Tuning a helical minibinder against a carrier domain

How does a binder cover exposed hydrophobic side chains without stranding the charges and backbone groups around them? That was the problem posed by this site on a carrier domain-containing protein from Verrucomicrobiota, where greasy patches lay among polar residues and loops. Nobody measured binding here: all structures and effects came from computational prediction.

Target sequence: MTTPTKGKTETVRRLILATLPEATGDNPPIFGAGAPLDSLGLVNFLADLEYRLTEELGREIVLASDRAMSQGRSPFRDVASLTDYIVELLAE

Starting binder, 88 residues: SNKERFREMQLEYAEILLDAREKMAELLEEKGIDDEEIKEMLEKAKEEFEMKKELFEEGDESLSSKFAELLQFMLKLLRKLREKIESQ

Predicted starting complex, target first:
Amino acid sequence: MTTPTKGKTETVRRLILATLPEATGDNPPIFGAGAPLDSLGLVNFLADLEYRLTEELGREIVLASDRAMSQGRSPFRDVASLTDYIVELLAE
Amino acid sequence: SNKERFREMQLEYAEILLDAREKMAELLEEKGIDDEEIKEMLEKAKEEFEMKKELFEEGDESLSSKFAELLQFMLKLLRKLREKIESQ
């Protein structure tokens, strides 16, 4: 039996991977050293992901928020970090 | 310390935003886009970055929200740029 948090985690991870289809492995990188996206690619990815999240979840989701910018480590570096970040957003 | 990590993250976002804005400007030139609204948005993003850089040097604690607003603006700008490219 899955918990609501685990179901959200799987859904969020799926949407991230759908937006980053060339990603492979358990924790694919998104942005940063050795990652596939440059700065413009990151902005484009975030624009697409916000749209997908809003459509799937039926509520406006803002990834480019004060919360993301105020963390000591970017949530946009890899899939696991971004998944955790979005799940936390949804719990608010 | 927490202030040092926070400041380092702000510098990383500043570099990301500036680089992305410059790449959007390059893309606009490459595609020959002559759209005044898009050009005005690019200049506004540059002006906002320069203003926020000045606040960063002063140690403004509200700077994370200001960079978030700039990133949101740049997402909208990129969507408009993509739509214009597709319509040409």
């Amino acid at each position: 039996m899955t918990t609501p948090t685990k179901g959200k985690t799987e859904t969020v991870r799926r949407l991230i991977l759908a937006t980053l289809p060339e990603a492979t492995g358990d924790n694919p990188p998104i942005f940063g050293a050795g990652a596939p996206l440059d700065s413009l690619g990151l902005v484009n990815f975030l624009a697409d992901l916000e749209y997908r999240l809003t459509e799937e979840l039926g509520r406006e989701i803002v990834l480019a928020s004060d919360r993301a910018m105020s963390q000591g480590r970017s949530p946009f570096r890899d899939v696991a970090s971004l998944t955790d970040y979005i799940v936390e957003l949804l719990a608010e | 310390s927490n202030k040092e990590r926070f400041r380092e993250m702000q510098l990383e976002y500043a570099e990301i935003l500036l680089d992305a804005r410059e790449k959007m400007a390059e893309l606009l030139e490459e595609k020959g886009i002559d759209d005044e609204e898009i050009k005005e948005m690019l200049e506004k993003a540059k002006e906002e970055f320069e203003m926020k850089k000045e606040l960063f040097e002063e140690g403004d604690e509200s700077l994370s929200s200001k960079f978030a607003e700039l990133l949101q603006f740049m997402l909208k700008l990129l969507r408009k740029l993509r739509e214009k490219i597709e319509s040409q």

The binder met the target with helices 1 and 3. A script chose the swaps, and each candidate was built on and compared with the current lead. Below, target residues are labelled as such, and all others are the binder's.

The first candidate swapped R to E at position 79 in helix 3, where arginine had hydrogen bonded to the backbone of target A47 and paired with target E50. The modelled complex formed about as readily, so the lead stayed. Glutamate made no lasting contact, suggesting that this salt bridge was dispensable.

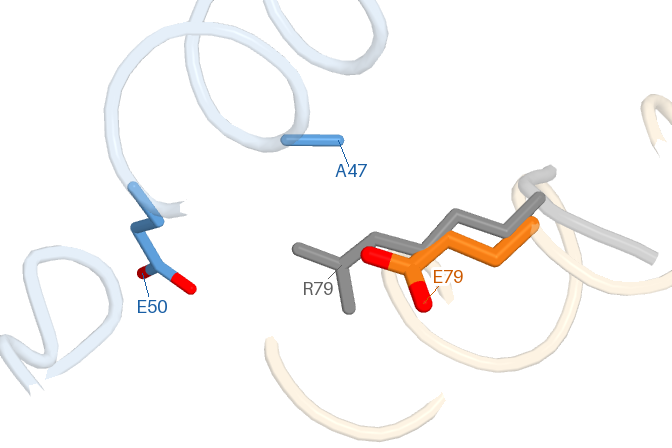
R to E at position 79 near target A47 and E50, with the old side chain gray, the new one orange and target residues blue. Dashes in these pictures mark polar contacts in a single prediction; the discussion ignores those that don't recur across predictions.

Next came R to A at position 5 in helix 1, which had rested against target G72. On its own, this swap was predicted to favor binding, and it became the current lead. Alanine kept the contact, and M9 now reached that glycine too. A small side chain probably let the helix settle against the loop.

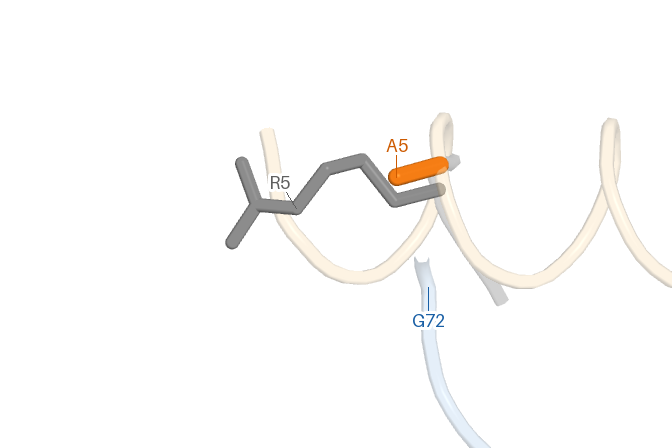
R to A at position 5 beside target G72.

One candidate paired L to M at position 71 with Q to R at position 72. The leucine had touched target A64 and M69; the glutamine had touched target V62 and bonded to the backbone of target A64. The predicted outcome was essentially unchanged affinity, and neither was kept. Methionine preserved the packing, while arginine traded the hydrogen bond for a salt bridge to target E50, perhaps an even exchange.

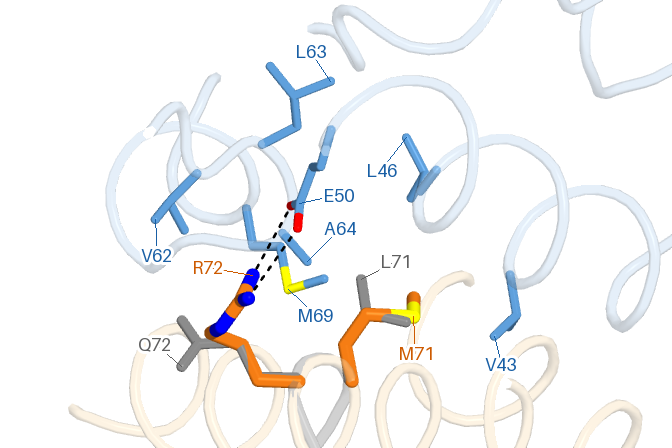
Q to R at position 72 and L to M at position 71, with target E50, V62, A64 and M69.

Another combined A to Y at position 5, beside target G72, with L to Q at position 78, which had lain across target L40, V43 and N44. With both, the modelled complex formed less readily. Tyrosine hardly reached the glycine, and glutamine bonded to target N44 but left target L40. Either added bulk or lost hydrophobic cover could have been responsible.

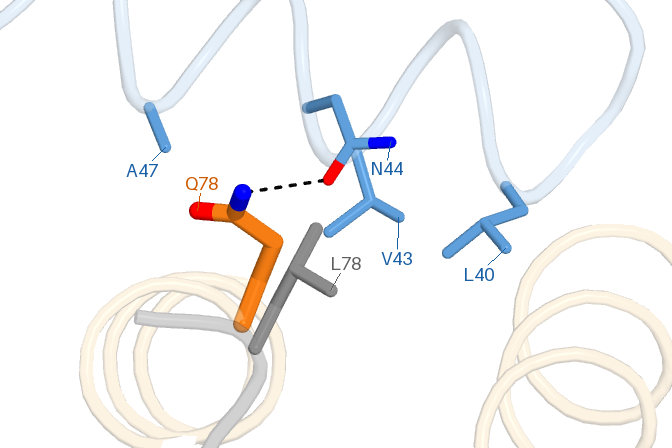
L to Q at position 78, with target L40, V43, N44 and A47.

The swap of E to M at position 12 in helix 1 removed a salt bridge to target R77. Taken alone, it appeared to favor binding in the model and joined the lead. Methionine settled on target F31, and covering that aromatic ring was presumably worth more than the ion pair.

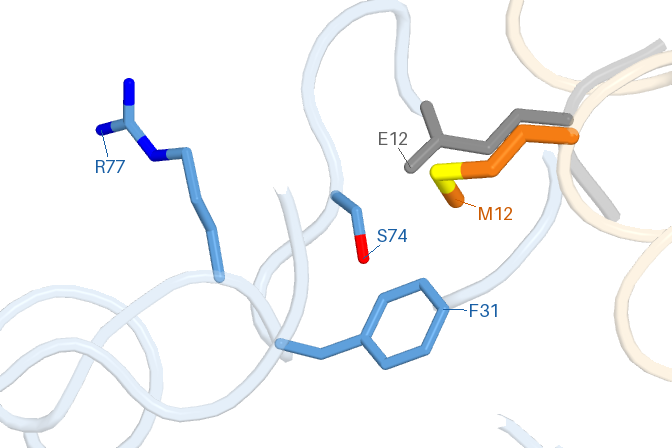
E to M at position 12, with target F31, S74 and R77.

Then came F to L at position 67 in helix 3, where the ring had only grazed target M69. The prediction was a loss of affinity. Leucine did pack against that methionine, but M12 left target F31 and S64 lost its hydrogen bond to target D66. The phenylalanine may have helped hold the helices in position.

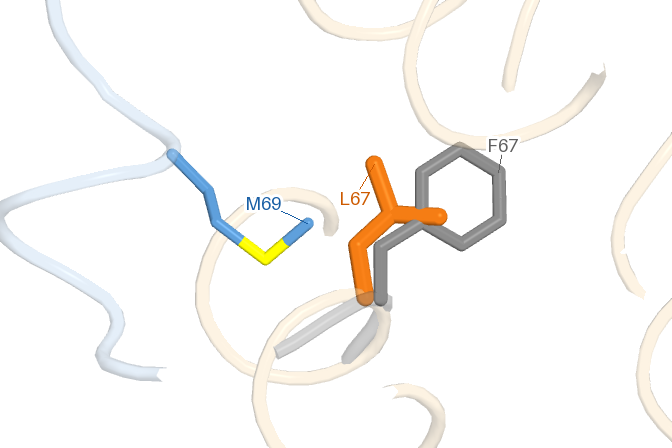
F to L at position 67 near target M69.

With L to F at position 71, a ring replaced the leucine touching target A64 and M69. The complex was predicted to form less readily. Phenylalanine additionally reached target V43 and L46, yet M12 lost target F31. The extra bulk may have shifted the binder, gaining local contact at a cost elsewhere.

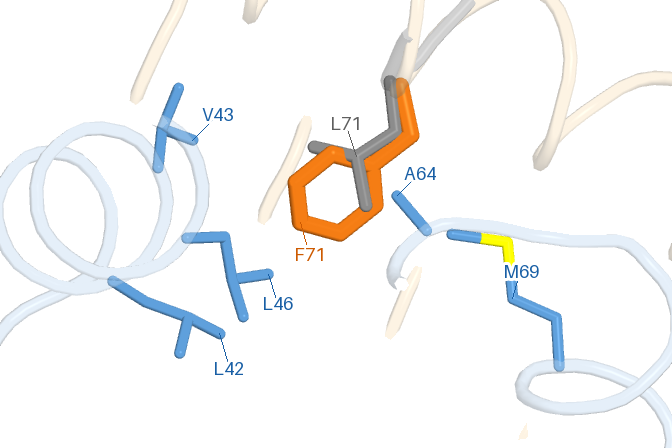
L to F at position 71 among target V43, L46, A64 and M69.

The swap of S to D at position 65 in helix 3 altered a residue whose backbone bonded to target D66. By itself, it was predicted to disfavor binding. The bond survived, though Q72 slipped off target V62. Repulsion between neighboring carboxylates was the likely trouble.

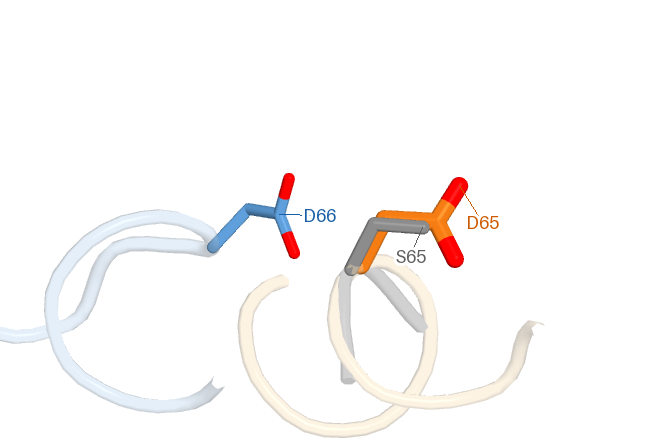
S to D at position 65 beside target D66.

Next door, S to Y at position 64 replaced a serine that bonded to target D66 and touched target S70. Predicted affinity fell sharply. Tyrosine only brushed the aspartate, and helix 1 lost contacts with target F31, L42 and G72. The ring probably could not fit where the small hydroxyl had.

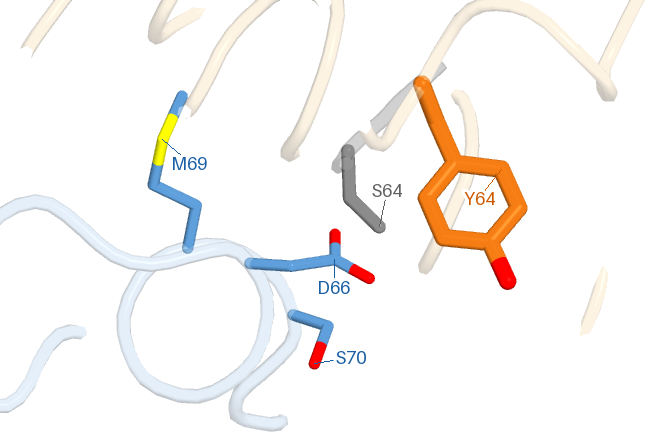
S to Y at position 64, with target D66, M69 and S70.

For Q to V at position 72, the starting point was glutamine's packing on target V62 and bond to the backbone of target A64. The modelled complex formed far less readily. Valine scarcely touched that alanine, and contacts with target F31, L46 and S74 disappeared elsewhere. Unlike glutamine or arginine, it offered no polar group, a plausible cause.

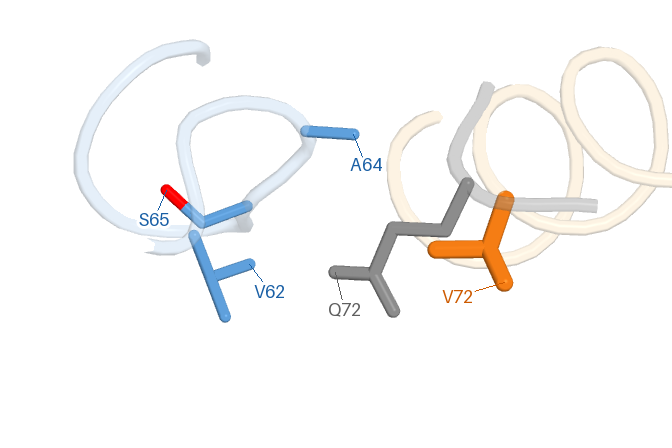
Q to V at position 72, with target V62, A64 and S65.

Further along helix 3, R to Q at position 82 changed a residue linked to target N44 and D48. In isolation, it looked binding-neutral in the prediction and was not kept. Glutamine retained the hydrogen bond to target N44, but both this salt bridge and that of R79 vanished, so neither seemed essential.

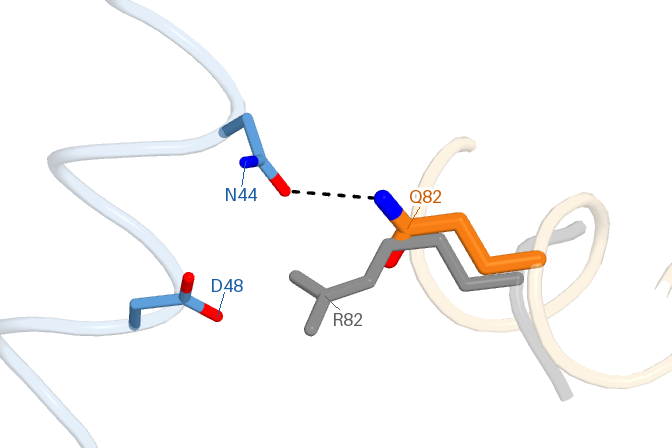
R to Q at position 82, with target N44 and D48.

The swap of L to E at position 71 again replaced the leucine against target A64 and M69. The computed result was a large loss of affinity. Glutamate made almost no contact, and helix 1 rearranged its contacts. This nonpolar patch probably could not compensate a buried charge.

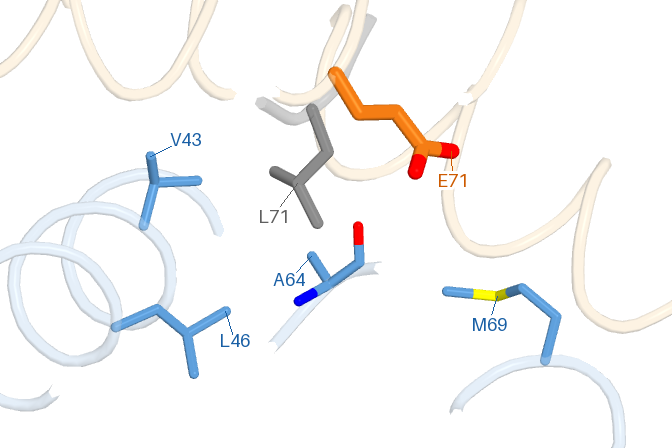
L to E at position 71, with target V43, L46, A64 and M69.

A double swap, K to I at position 23 in helix 1 and R to L at position 79, removed salt bridges to target D38 and E50, respectively. The complex formed less readily in the model. Isoleucine still touched target L40, while leucine only skimmed target A47. Since position 79 had tolerated glutamate, suspicion fell on losing K23, though leucine could have carried its own penalty.

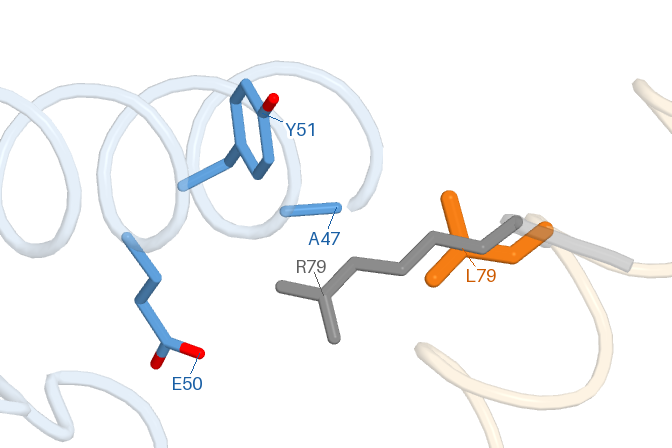
R to L at position 79, with target A47, E50 and Y51.

With Y to A at position 13, helix 1 gave up a ring that packed against target M69 and F76 and bonded to target S74. Alone, this swap was predicted to disfavor binding. Alanine retained only a faint touch on target M69, presumably leaving a gap.

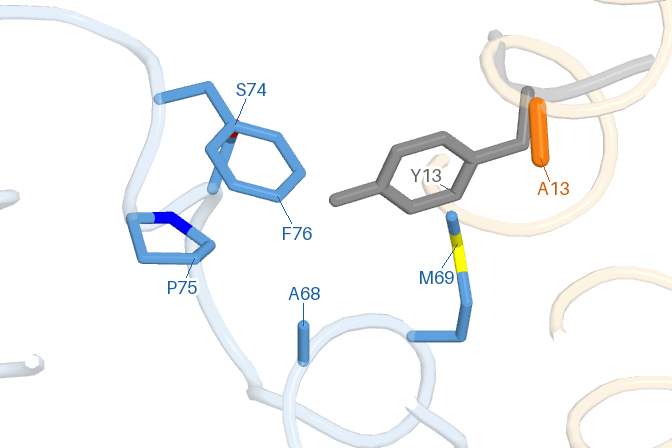
Y to A at position 13, with target M69, S74 and F76.

The swap of L to M at position 71, against target A64 and M69, then returned without a partner. Predicted affinity hardly changed, and leucine stayed. Methionine made the same contacts, consistent with a spot suited to a medium, nonaromatic hydrophobe.

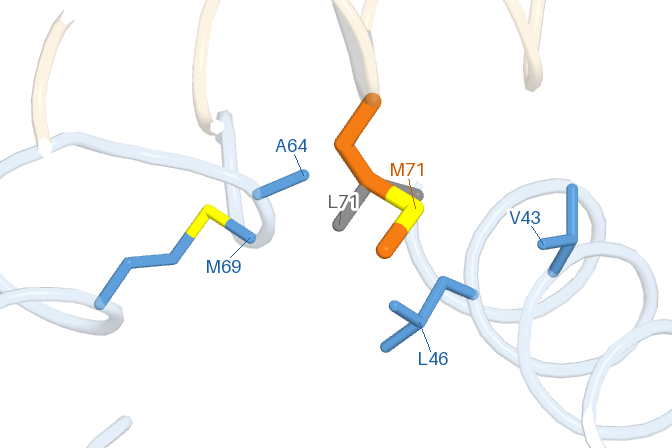
L to M at position 71, with target V43, L46, A64 and M69.

Another candidate joined M to A at position 9 with L to I at position 75. The methionine had lain along target G72, R73 and S74, and the leucine on target V43, L46 and A47. The modelled complex formed more readily, and both swaps entered the current lead. Alanine kept only target G72 and isoleucine only target A47, but Q10 gained a bond to the backbone of target M69, which S64 now also touched. The binder may have seated better, though neither swap could be credited separately.

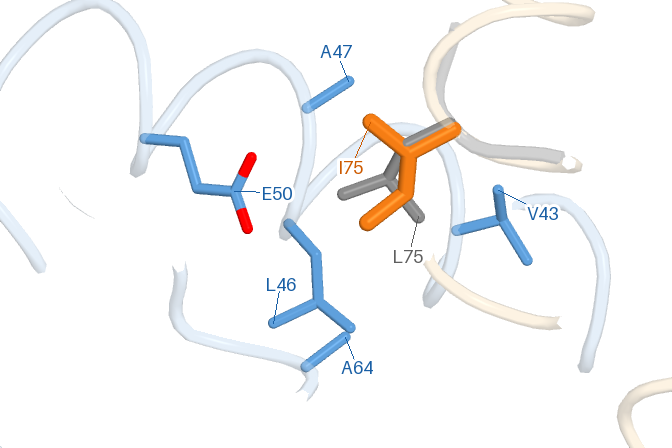
L to I at position 75, with target V43, L46 and A47.

In helix 1, F to K at position 6 came with I to L at position 16. The former residue had touched target S70, the latter target F31, S39 and L42. Together they appeared binding-neutral in the model and were not adopted. Leucine kept those contacts, whereas lysine made little contact and Q10 lost its new bond, which therefore seemed not to be essential.

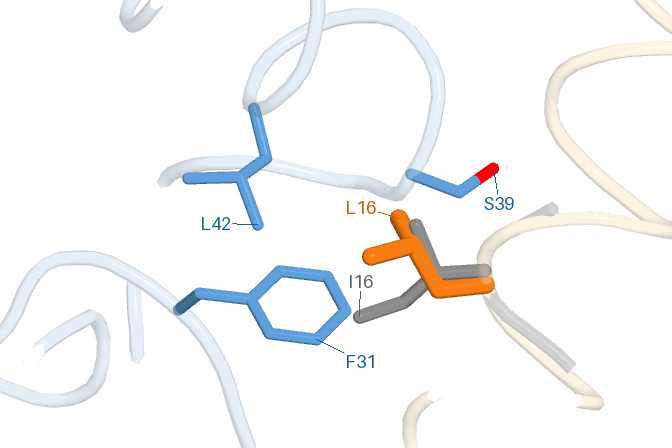
I to L at position 16, with target F31, S39 and L42.

The swap of E to A at position 86 in helix 3 involved a residue with no persistent target contact. The prediction showed no real change in affinity, and the lead stood. Alanine made none either, as expected outside the interface.

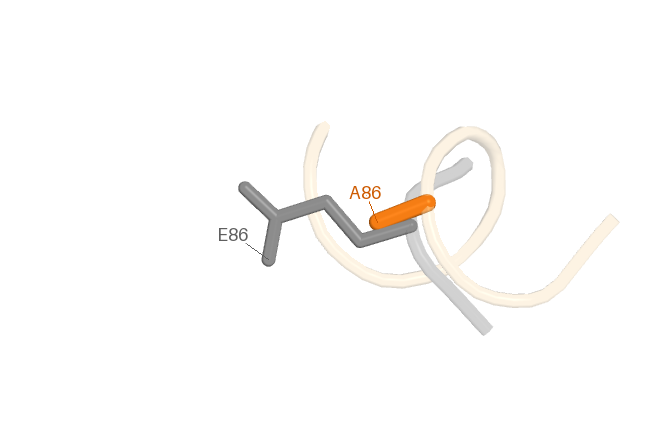
E to A at position 86, with no target residue near enough to draw.

With Q to N at position 72, the amide touching target V62 and A64 was shortened. The complex was predicted to form about as readily, so glutamine remained. Asparagine lost target V62 but kept the backbone bond to target A64, suggesting that polar contact mattered more than length.

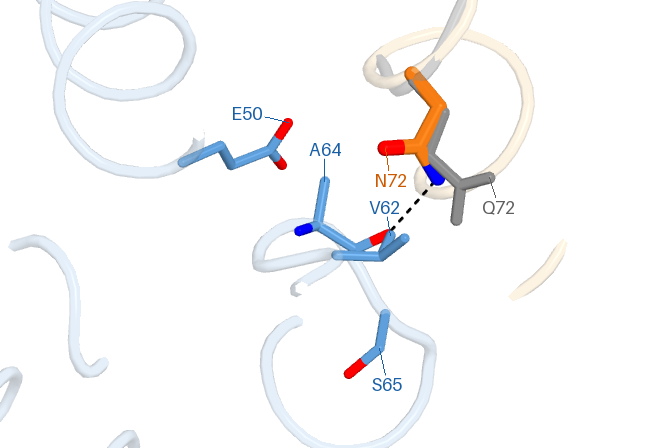
Q to N at position 72, with target E50, V62, A64 and S65.

The best design overall carried A5, A9, M12 and I75. It was predicted to bind far better than the start, with a confidently modelled interface.

Final binder: SNKEAFREAQLMYAEILLDAREKMAELLEEKGIDDEEIKEMLEKAKEEFEMKKELFEEGDESLSSKFAELLQFMIKLLRKLREKIESQ

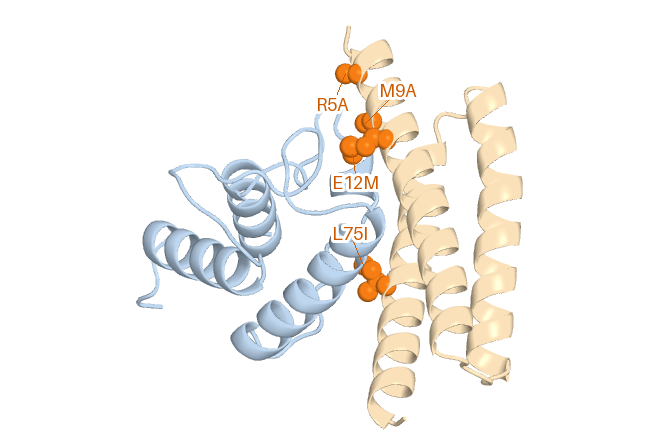
The final complex, with the target pale blue, the binder pale orange and side chains that differ from the start as orange spheres.

For this target, the predictions favored a hydrophobic center with specific polar anchors. On helix 1, that meant a small residue at position 5 facing target G72, methionine at 12 on target F31, tyrosine at 13 against target M69 and F76, and an aliphatic residue at 16. Alanine at 9 and isoleucine at 75 were favored as a pair. On helix 3, the preferences were serine at 64 and 65 beside target D66, phenylalanine at 67, leucine or methionine at 71, and a hydrogen bond donor at 72. Keeping K23 and L78 looked prudent, though neither was tested alone, while the salt bridges from 79 and 82 seemed optional. The predictions argued against rings at 64 or 71, acids at 65 or 71, valine at 72, and swaps that pulled M12 away from target F31.